Side-chain swaps in a nanobody against a DUF2203 family protein

The target is a DUF2203 family protein from the Terrabacteria group: MAERHYTLEQANAALDWVRERIDRLRTAREGLNDEEAREALHEAGPTNGGGQPGRVVSDAFLEMRNALTELQAMEVVLRDLDRGLVDFPSMRDGREVFLCWEEGEEEIGFWHDLDSGYGGRNPL

The starting nanobody, numbered sequentially along its chain, is: QLQLVESGGGLVQAGGSLRLSCTASGSSGIMGWFRQGPGKEREFVAVIRGDSGITYYVDSVKGRFTISRDNAKNTLYLQMNSLKSEDTAVYYCAAFSIDEGVRFYWGKGTRVTVSS

The predicted pose of the binder on its target:
Amino acid sequence: MAERHYTLEQANAALDWVRERIDRLRTAREGLNDEEAREALHEAGPTNGGGQPGRVVSDAFLEMRNALTELQAMEVVLRDLDRGLVDFPSMRDGREVFLCWEEGEEEIGFWHDLDSGYGGRNPL
Amino acid sequence: QLQLVESGGGLVQAGGSLRLSCTASGSSGIMGWFRQGPGKEREFVAVIRGDSGITYYVDSVKGRFTISRDNAKNTLYLQMNSLKSEDTAVYYCAAFSIDEGVRFYWGKGTRVTVSS
Repeated sequence: MAERHYTLEQANAALDWVRERIDRLRTAREGLNDEEAREALHEAGPTNGGGQPGRVVSDAFLEMRNALTELQAMEVVLRDLDRGLVDFPSMRDGREVFLCWEEGEEEIGFWHDLDSGYGGRNPL
Repeated sequence: QLQLVESGGGLVQAGGSLRLSCTASGSSGIMGWFRQGPGKEREFVAVIRGDSGITYYVDSVKGRFTISRDNAKNTLYLQMNSLKSEDTAVYYCAAFSIDEGVRFYWGKGTRVTVSS
């Protein structure tokens, strides 16, 4: 059982904060993917922390750490970064469930049981 | 849930060497080492991408520390040579996991003490 449970109002109030973290994570991942593509075209891999490519990797790693740590501290579960699929632990009729949000939805409209996931989600 | 278990810390004389290991309970694409010295914030040490082998080191350890990993064993290494008293810290393994969502994990840390 999660240490924090959201009401619908609390979870909806957090969505802008969540969107910002998702954007930060995507930016960091994009930086990693671009630098990896450039490095794959060069035969010699970096030795002992090769200059600019290594710094891009470390900056991205640190930013991903920061954003994910912030989400985890608030018990917000990121399921899929590409889709922006997010679960908030909540209670429904005395049992633990997830409030389910996918980026692009203006507000949370769905819930699901702990084991059912996105495909088993129900309208609120 | 990814578990990270560090080992290899200990007491060593300045100028000496240690090799740290971190075994992960599952796959991770990016792993790294952080350290926290007495009275300091936890700081980045080194990172490696498992698929490309790209590495990066904080300036203070370049040329002395080597990060590597064995993907078949899900094990991360940090070879620390020419150790200095400034390297005294608790060293933490860190990793990304995608197996149960997108999460960042820390190990419990292993203490390295460099005596003069």

All structures and binding effects here come from computation, and none has been measured.

1. F96->I/I98->L. Nanobody F96 rests against target M64 and L68, while I98 has no steady contact. Computed binding goes up sharply, and this mutant becomes the parent, the design on which further swaps are made. I96 keeps both contacts and adds target F61, and nanobody F104 now reaches target T69. The branched isoleucine may fit this hydrophobic patch better, although an indirect contribution from L98, still without a partner, cannot be excluded.

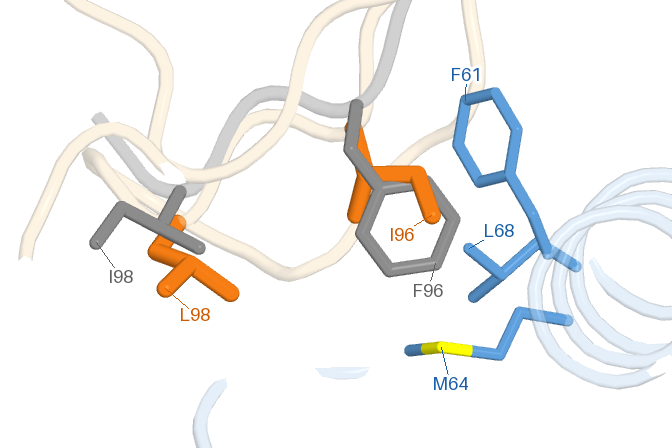
F96->I/I98->L beside target F61, M64 and L68, with old side chains gray, new ones orange and target residues blue. These views use one predicted model apiece and draw its polar contacts as dashes; some don't hold up in repeat predictions, and the text doesn't count them.

2. R103->Q. The arginine lies against target Q72. The swap is predicted to weaken binding, so R103 stays. Glutamine only grazes target L68, and the nanobody shifts, gaining contacts with target L32 and S58 but losing others with V57, G50 and G51. The longer arginine may help set the nanobody's orientation.

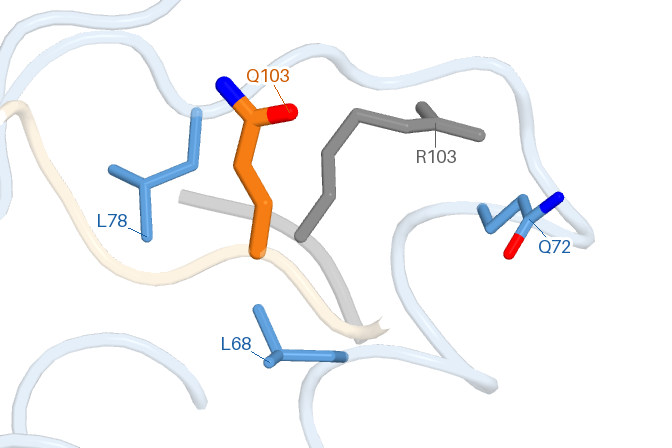
R103->Q with target L68, Q72 and L78.

3. S52->N/F104->E. Nanobody S52 hydrogen-bonds to target E36. Its F104 touches target F61, R65, L68 and T69 and makes a backbone hydrogen bond to Q72. The mutant scores far below the parent, and no reliable complex is predicted. A carboxylate in place of a well-packed ring is probably costly, but the two swaps are not separated.

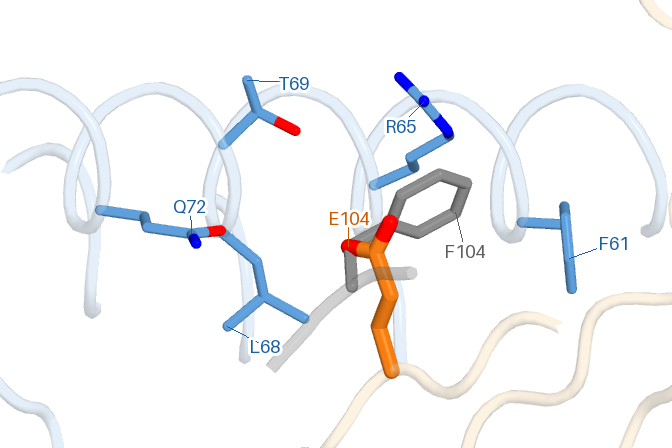
F104->E with target F61, R65, L68, T69 and Q72.

4. I30->V/V102->H. Nanobody I30 contacts target F61, while V102 sits against target L68 and L78 and shares a backbone hydrogen bond with the latter. Computed binding goes down steeply. V30 still meets target F61. H102 keeps its hold on target L78 but trades L68 for D80 and L81. A polar ring may suit the two leucines less well than valine does, though shortening nanobody residue 30 could also matter.

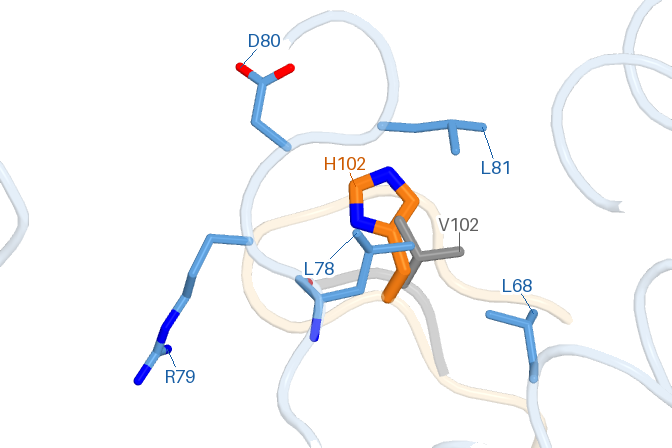
V102->H with target L68, L78, D80 and L81.

5. Y56->M/A94->W. Nanobody Y56 touches target E35, E39 and V57 and hydrogen-bonds to the backbone of E35 and E36. Nanobody A94 just brushes target F61. The pair is predicted to weaken binding greatly, leaving no dependable docking arrangement. Methionine lacks the tyrosine's ring and hydroxyl, and tryptophan may be too large for an alanine's space. Either could be responsible.

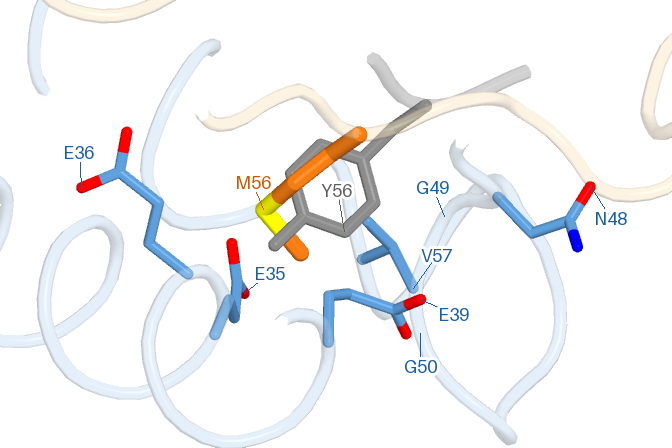
Y56->M with target E35, E36, E39 and V57.

6. F104->H. The ring that lies against target F61, R65, L68 and T69 is now changed alone. The mutant scores far below the parent and cannot be placed on the target with confidence. Histidine is also aromatic but is smaller and more polar, which suggests that this site needs a substantial hydrophobic face.

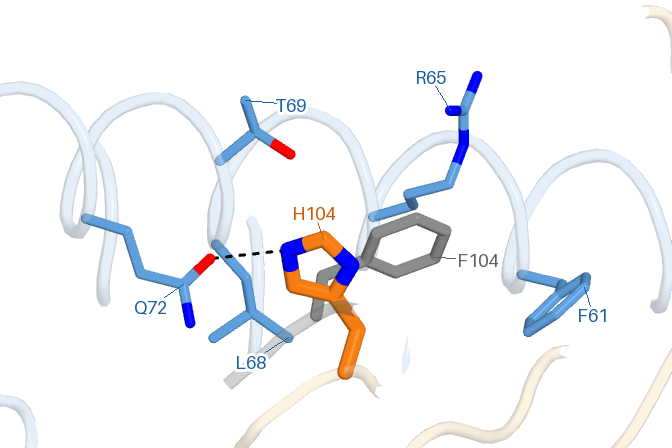
F104->H with target F61, R65, L68, T69 and Q72.

7. F104->W. The same phenylalanine, with its backbone hydrogen bond to target Q72, gives way to a larger ring system. Computed binding goes up, and the mutant becomes the parent. W104 keeps the same partners, while nanobody D59 loses touch with target G50 and G51. The indole may cover the helix more fully, but the contacts alone do not explain the gain.

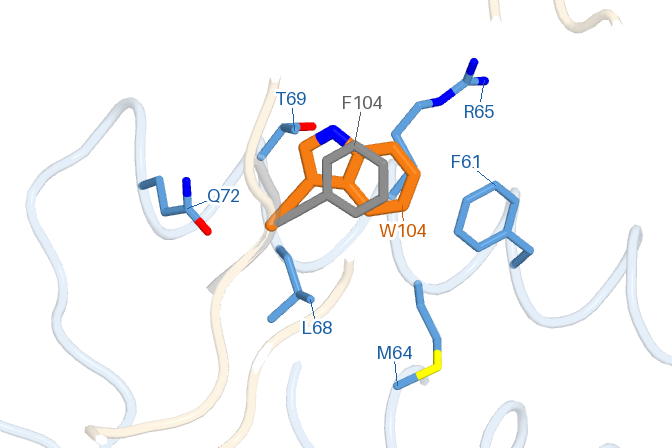
F104->W with target F61, M64, R65, L68, T69 and Q72.

8. W104->Y. The tryptophan spans target F61, R65, L68 and T69. The swap is predicted to weaken binding and is dropped. Tyrosine retains the backbone bond to target Q72 but misses T69, and nanobody W106 comes away from target R65. Since phenylalanine can reach T69, the difficulty may lie in accommodating the added hydroxyl.

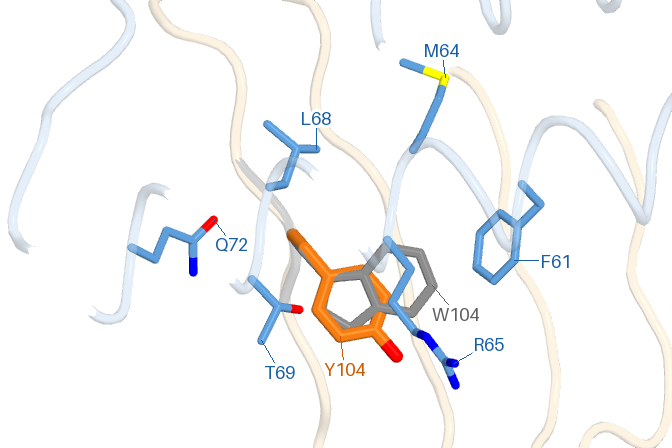
W104->Y with target F61, R65, L68, T69 and Q72.

9. V47->I/T55->V. Nanobody V47 nestles against target V57, S58 and F61, and T55 shares a backbone hydrogen bond with target G50. The mutant scores below the parent. I47 retains only target F61, and V55 has no lasting contact. Valine could make the same backbone bond as threonine, so its loss suggests a local displacement, which either swap might cause.

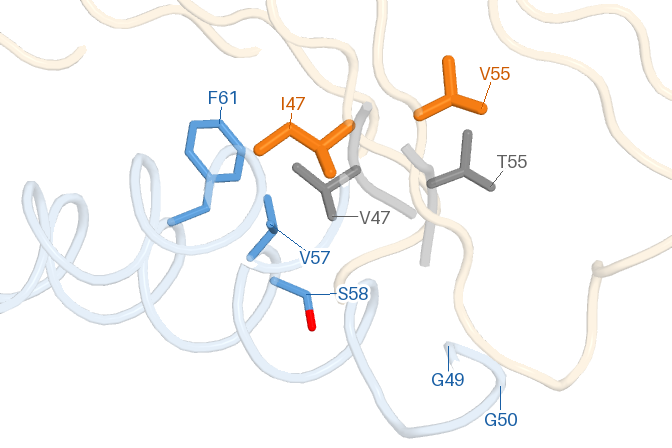
V47->I/T55->V with target G50, V57, S58 and F61.

10. R49->G/I96->L. In this parent, R49 leans on target V57, and I96 on target F61, M64 and L68. Computed binding goes down sharply. G49 makes no steady contact, L96 reaches only target M64, and nanobody W104 loses target T69. Leucine and isoleucine are the same size, so the branch point may matter at 96, but removing the arginine side chain could share the blame.

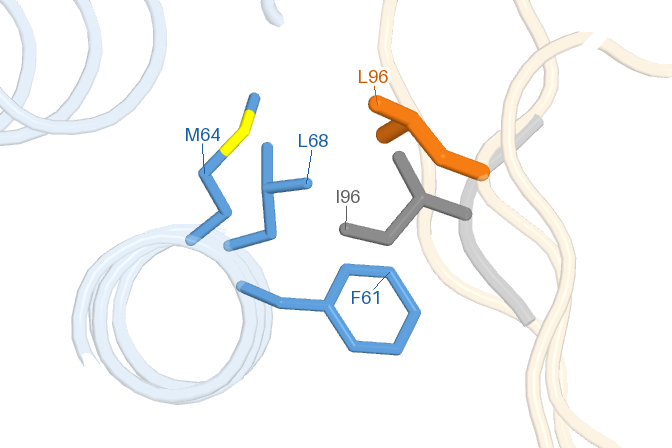
I96->L with target F61, M64 and L68.

11. V102->W/W104->D. Nanobody V102 contacts target L68 and L78, and W104 covers target F61, R65, L68 and T69. These swaps are predicted to weaken binding severely, and no trustworthy complex emerges. Tryptophan may crowd the valine's site, while aspartate brings charge to a largely nonpolar surface, as glutamate does in mutant 3.

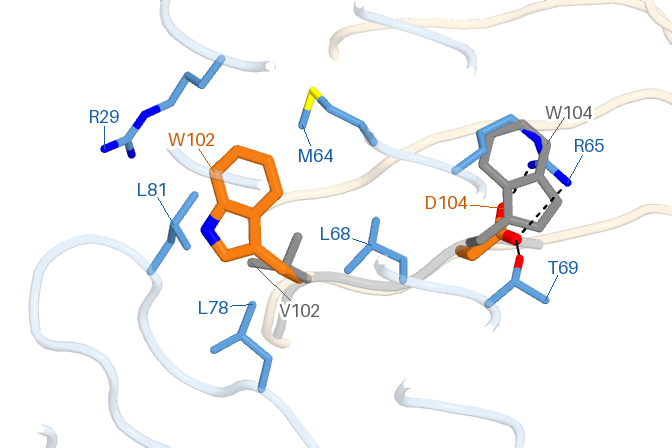
V102->W/W104->D with target M64, R65, L68, T69 and L78.

12. I30->L/D51->S. Nanobody I30 touches target F61, and D51 has no stable partner. The mutant scores above the parent and replaces it. L30 still contacts target F61, and S51 lightly touches target E36. In the starting design D51 lies near that glutamate, so relief of charge repulsion is plausible, as is a better fit by leucine. Neither swap is tested alone.

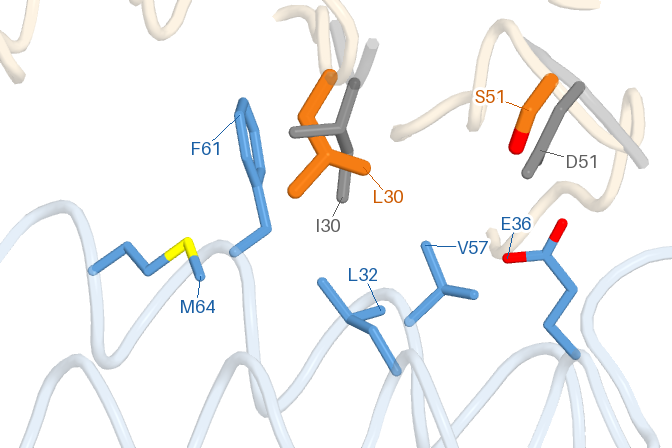
I30->L/D51->S with target L32, E36, V57, F61 and M64.

13. W104->F. The tryptophan on target F61, R65, L68 and T69 reverts to the original residue. Computed binding is essentially unchanged, and the parent keeps W104. Phenylalanine holds the same partners, although nanobody W106 loses target R65. The advantage of tryptophan in mutant 7 thus seems to depend on the rest of the sequence.

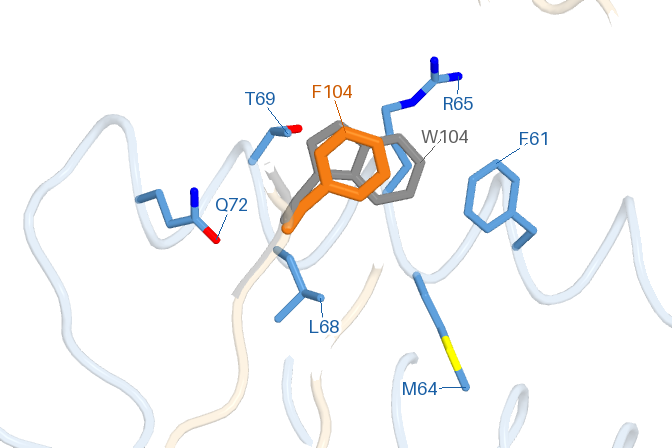
W104->F with target F61, R65, L68, T69 and Q72.

14. Y56->L. Nanobody Y56 now lies along target G54, R55 and S58 and hydrogen-bonds to R55. The swap is predicted to weaken binding greatly. Leucine meets target E39 and V57 instead. Nanobody F34 loses target L62, and nanobody V47 and R49 lose target V57, although R49 gains a hydrogen bond to target N33. The tyrosine's ring and hydroxyl probably help seat this whole side of the interface.

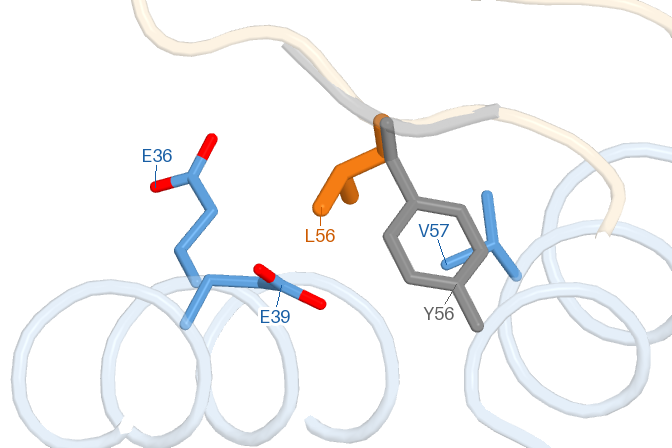
Y56->L with target E36, E39 and V57, the old nanobody overlaid on the new pose.

15. A94->S. The alanine makes only glancing contact with target F61. Computed binding goes down by a wide margin. Serine touches F61 just as lightly, so the contacts offer no explanation. One possibility is that a hydroxyl is poorly tolerated in these nonpolar surroundings.

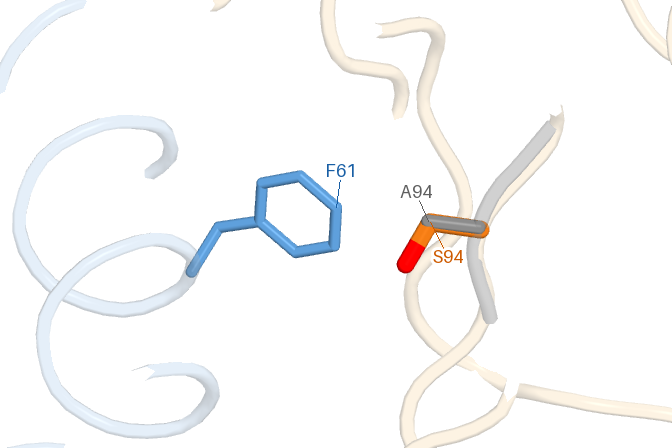
A94->S with target F61.

16. E100->D/W104->F. Nanobody E100 skims target R79, while W104 occupies its site on target F61, R65, L68 and T69. The mutant scores about level with the parent, which is retained. D100 has no steady contact, and F104 again preserves the tryptophan's partners. Taken with mutant 13, this suggests that the glutamate's reach toward target R79 adds little.

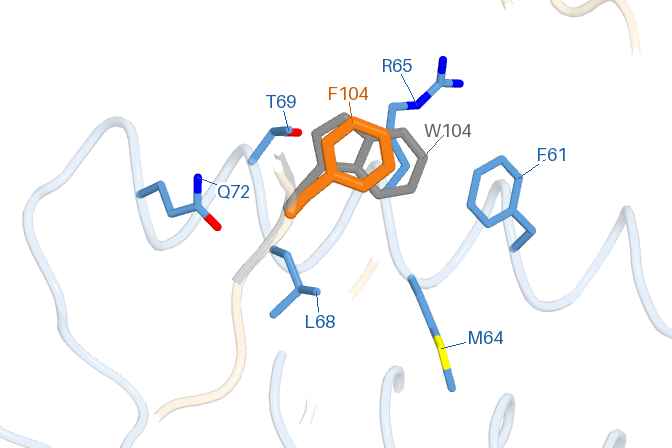
W104->F with target F61, M64, R65, L68, T69 and Q72.

17. R49->G/I54->L. Nanobody R49 now touches target L32 and V57, hydrogen-bonds to the L32 backbone and forms a salt bridge with E36. Nanobody I54 rests on target P53 and V57. Computed binding goes down, and the parent stands. Glycine keeps none of the arginine's contacts, L54 exchanges target P53 for E35 and E39, and nanobody L30 picks up target L32. Losing the arginine is a likely cause, though here, as in mutant 10, a second swap accompanies it.

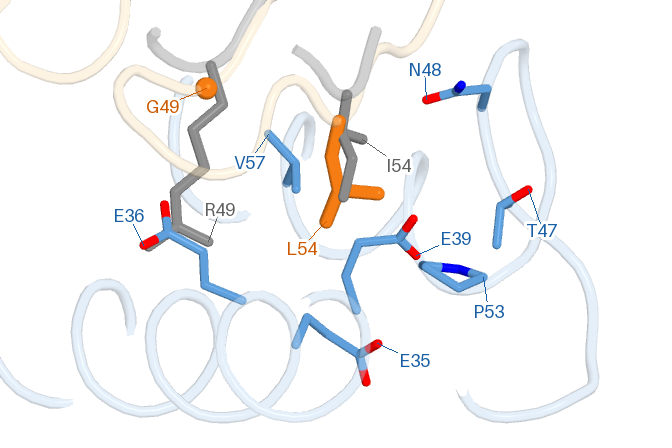
R49->G/I54->L with target E35, E36, E39, P53 and V57.

The best design is mutant 12, which carries I30->L/D51->S/F96->I/I98->L/F104->W. It scores far above the starting nanobody, and its interface is predicted with confidence.

Its sequence is: QLQLVESGGGLVQAGGSLRLSCTASGSSGLMGWFRQGPGKEREFVAVIRGSSGITYYVDSVKGRFTISRDNAKNTLYLQMNSLKSEDTAVYYCAAISLDEGVRWYWGKGTRVTVSS

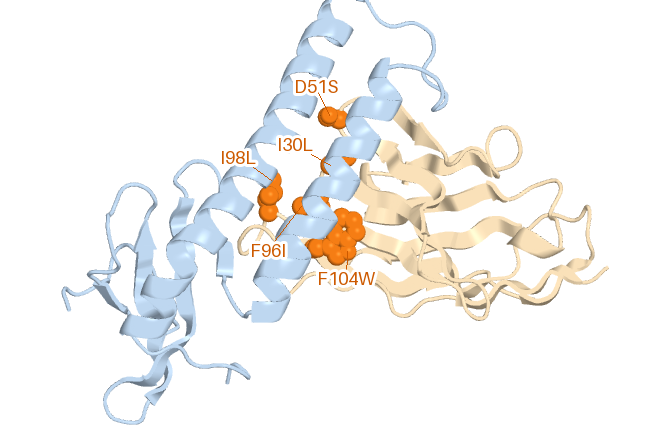
The whole final complex, with the target pale blue, the nanobody pale orange and side chains that differ from the start as orange spheres.

The predictions favor a binder that covers the target's F61, M64, L68 and L78 with well-fitted hydrophobic side chains. On the nanobody, this means tryptophan or phenylalanine at 104 and, judging from paired swaps, isoleucine at 96, leucine at 30 and valine at 47 and 102, the last pairing its backbone with target L78. Around this core they favor tyrosine at 56 for packing and hydrogen bonding, arginine at 103 against target Q72, and alanine at 94. Near target E36, arginine at 49 and a neutral residue at 51 appear suitable. The clearest swaps to avoid are histidine or tyrosine at 104, leucine at 56, serine at 94 and glutamine at 103. Acidic residues at 104, bulky rings at 102 and glycine at 49 also accompany weaker predicted binding, though only tested alongside other swaps.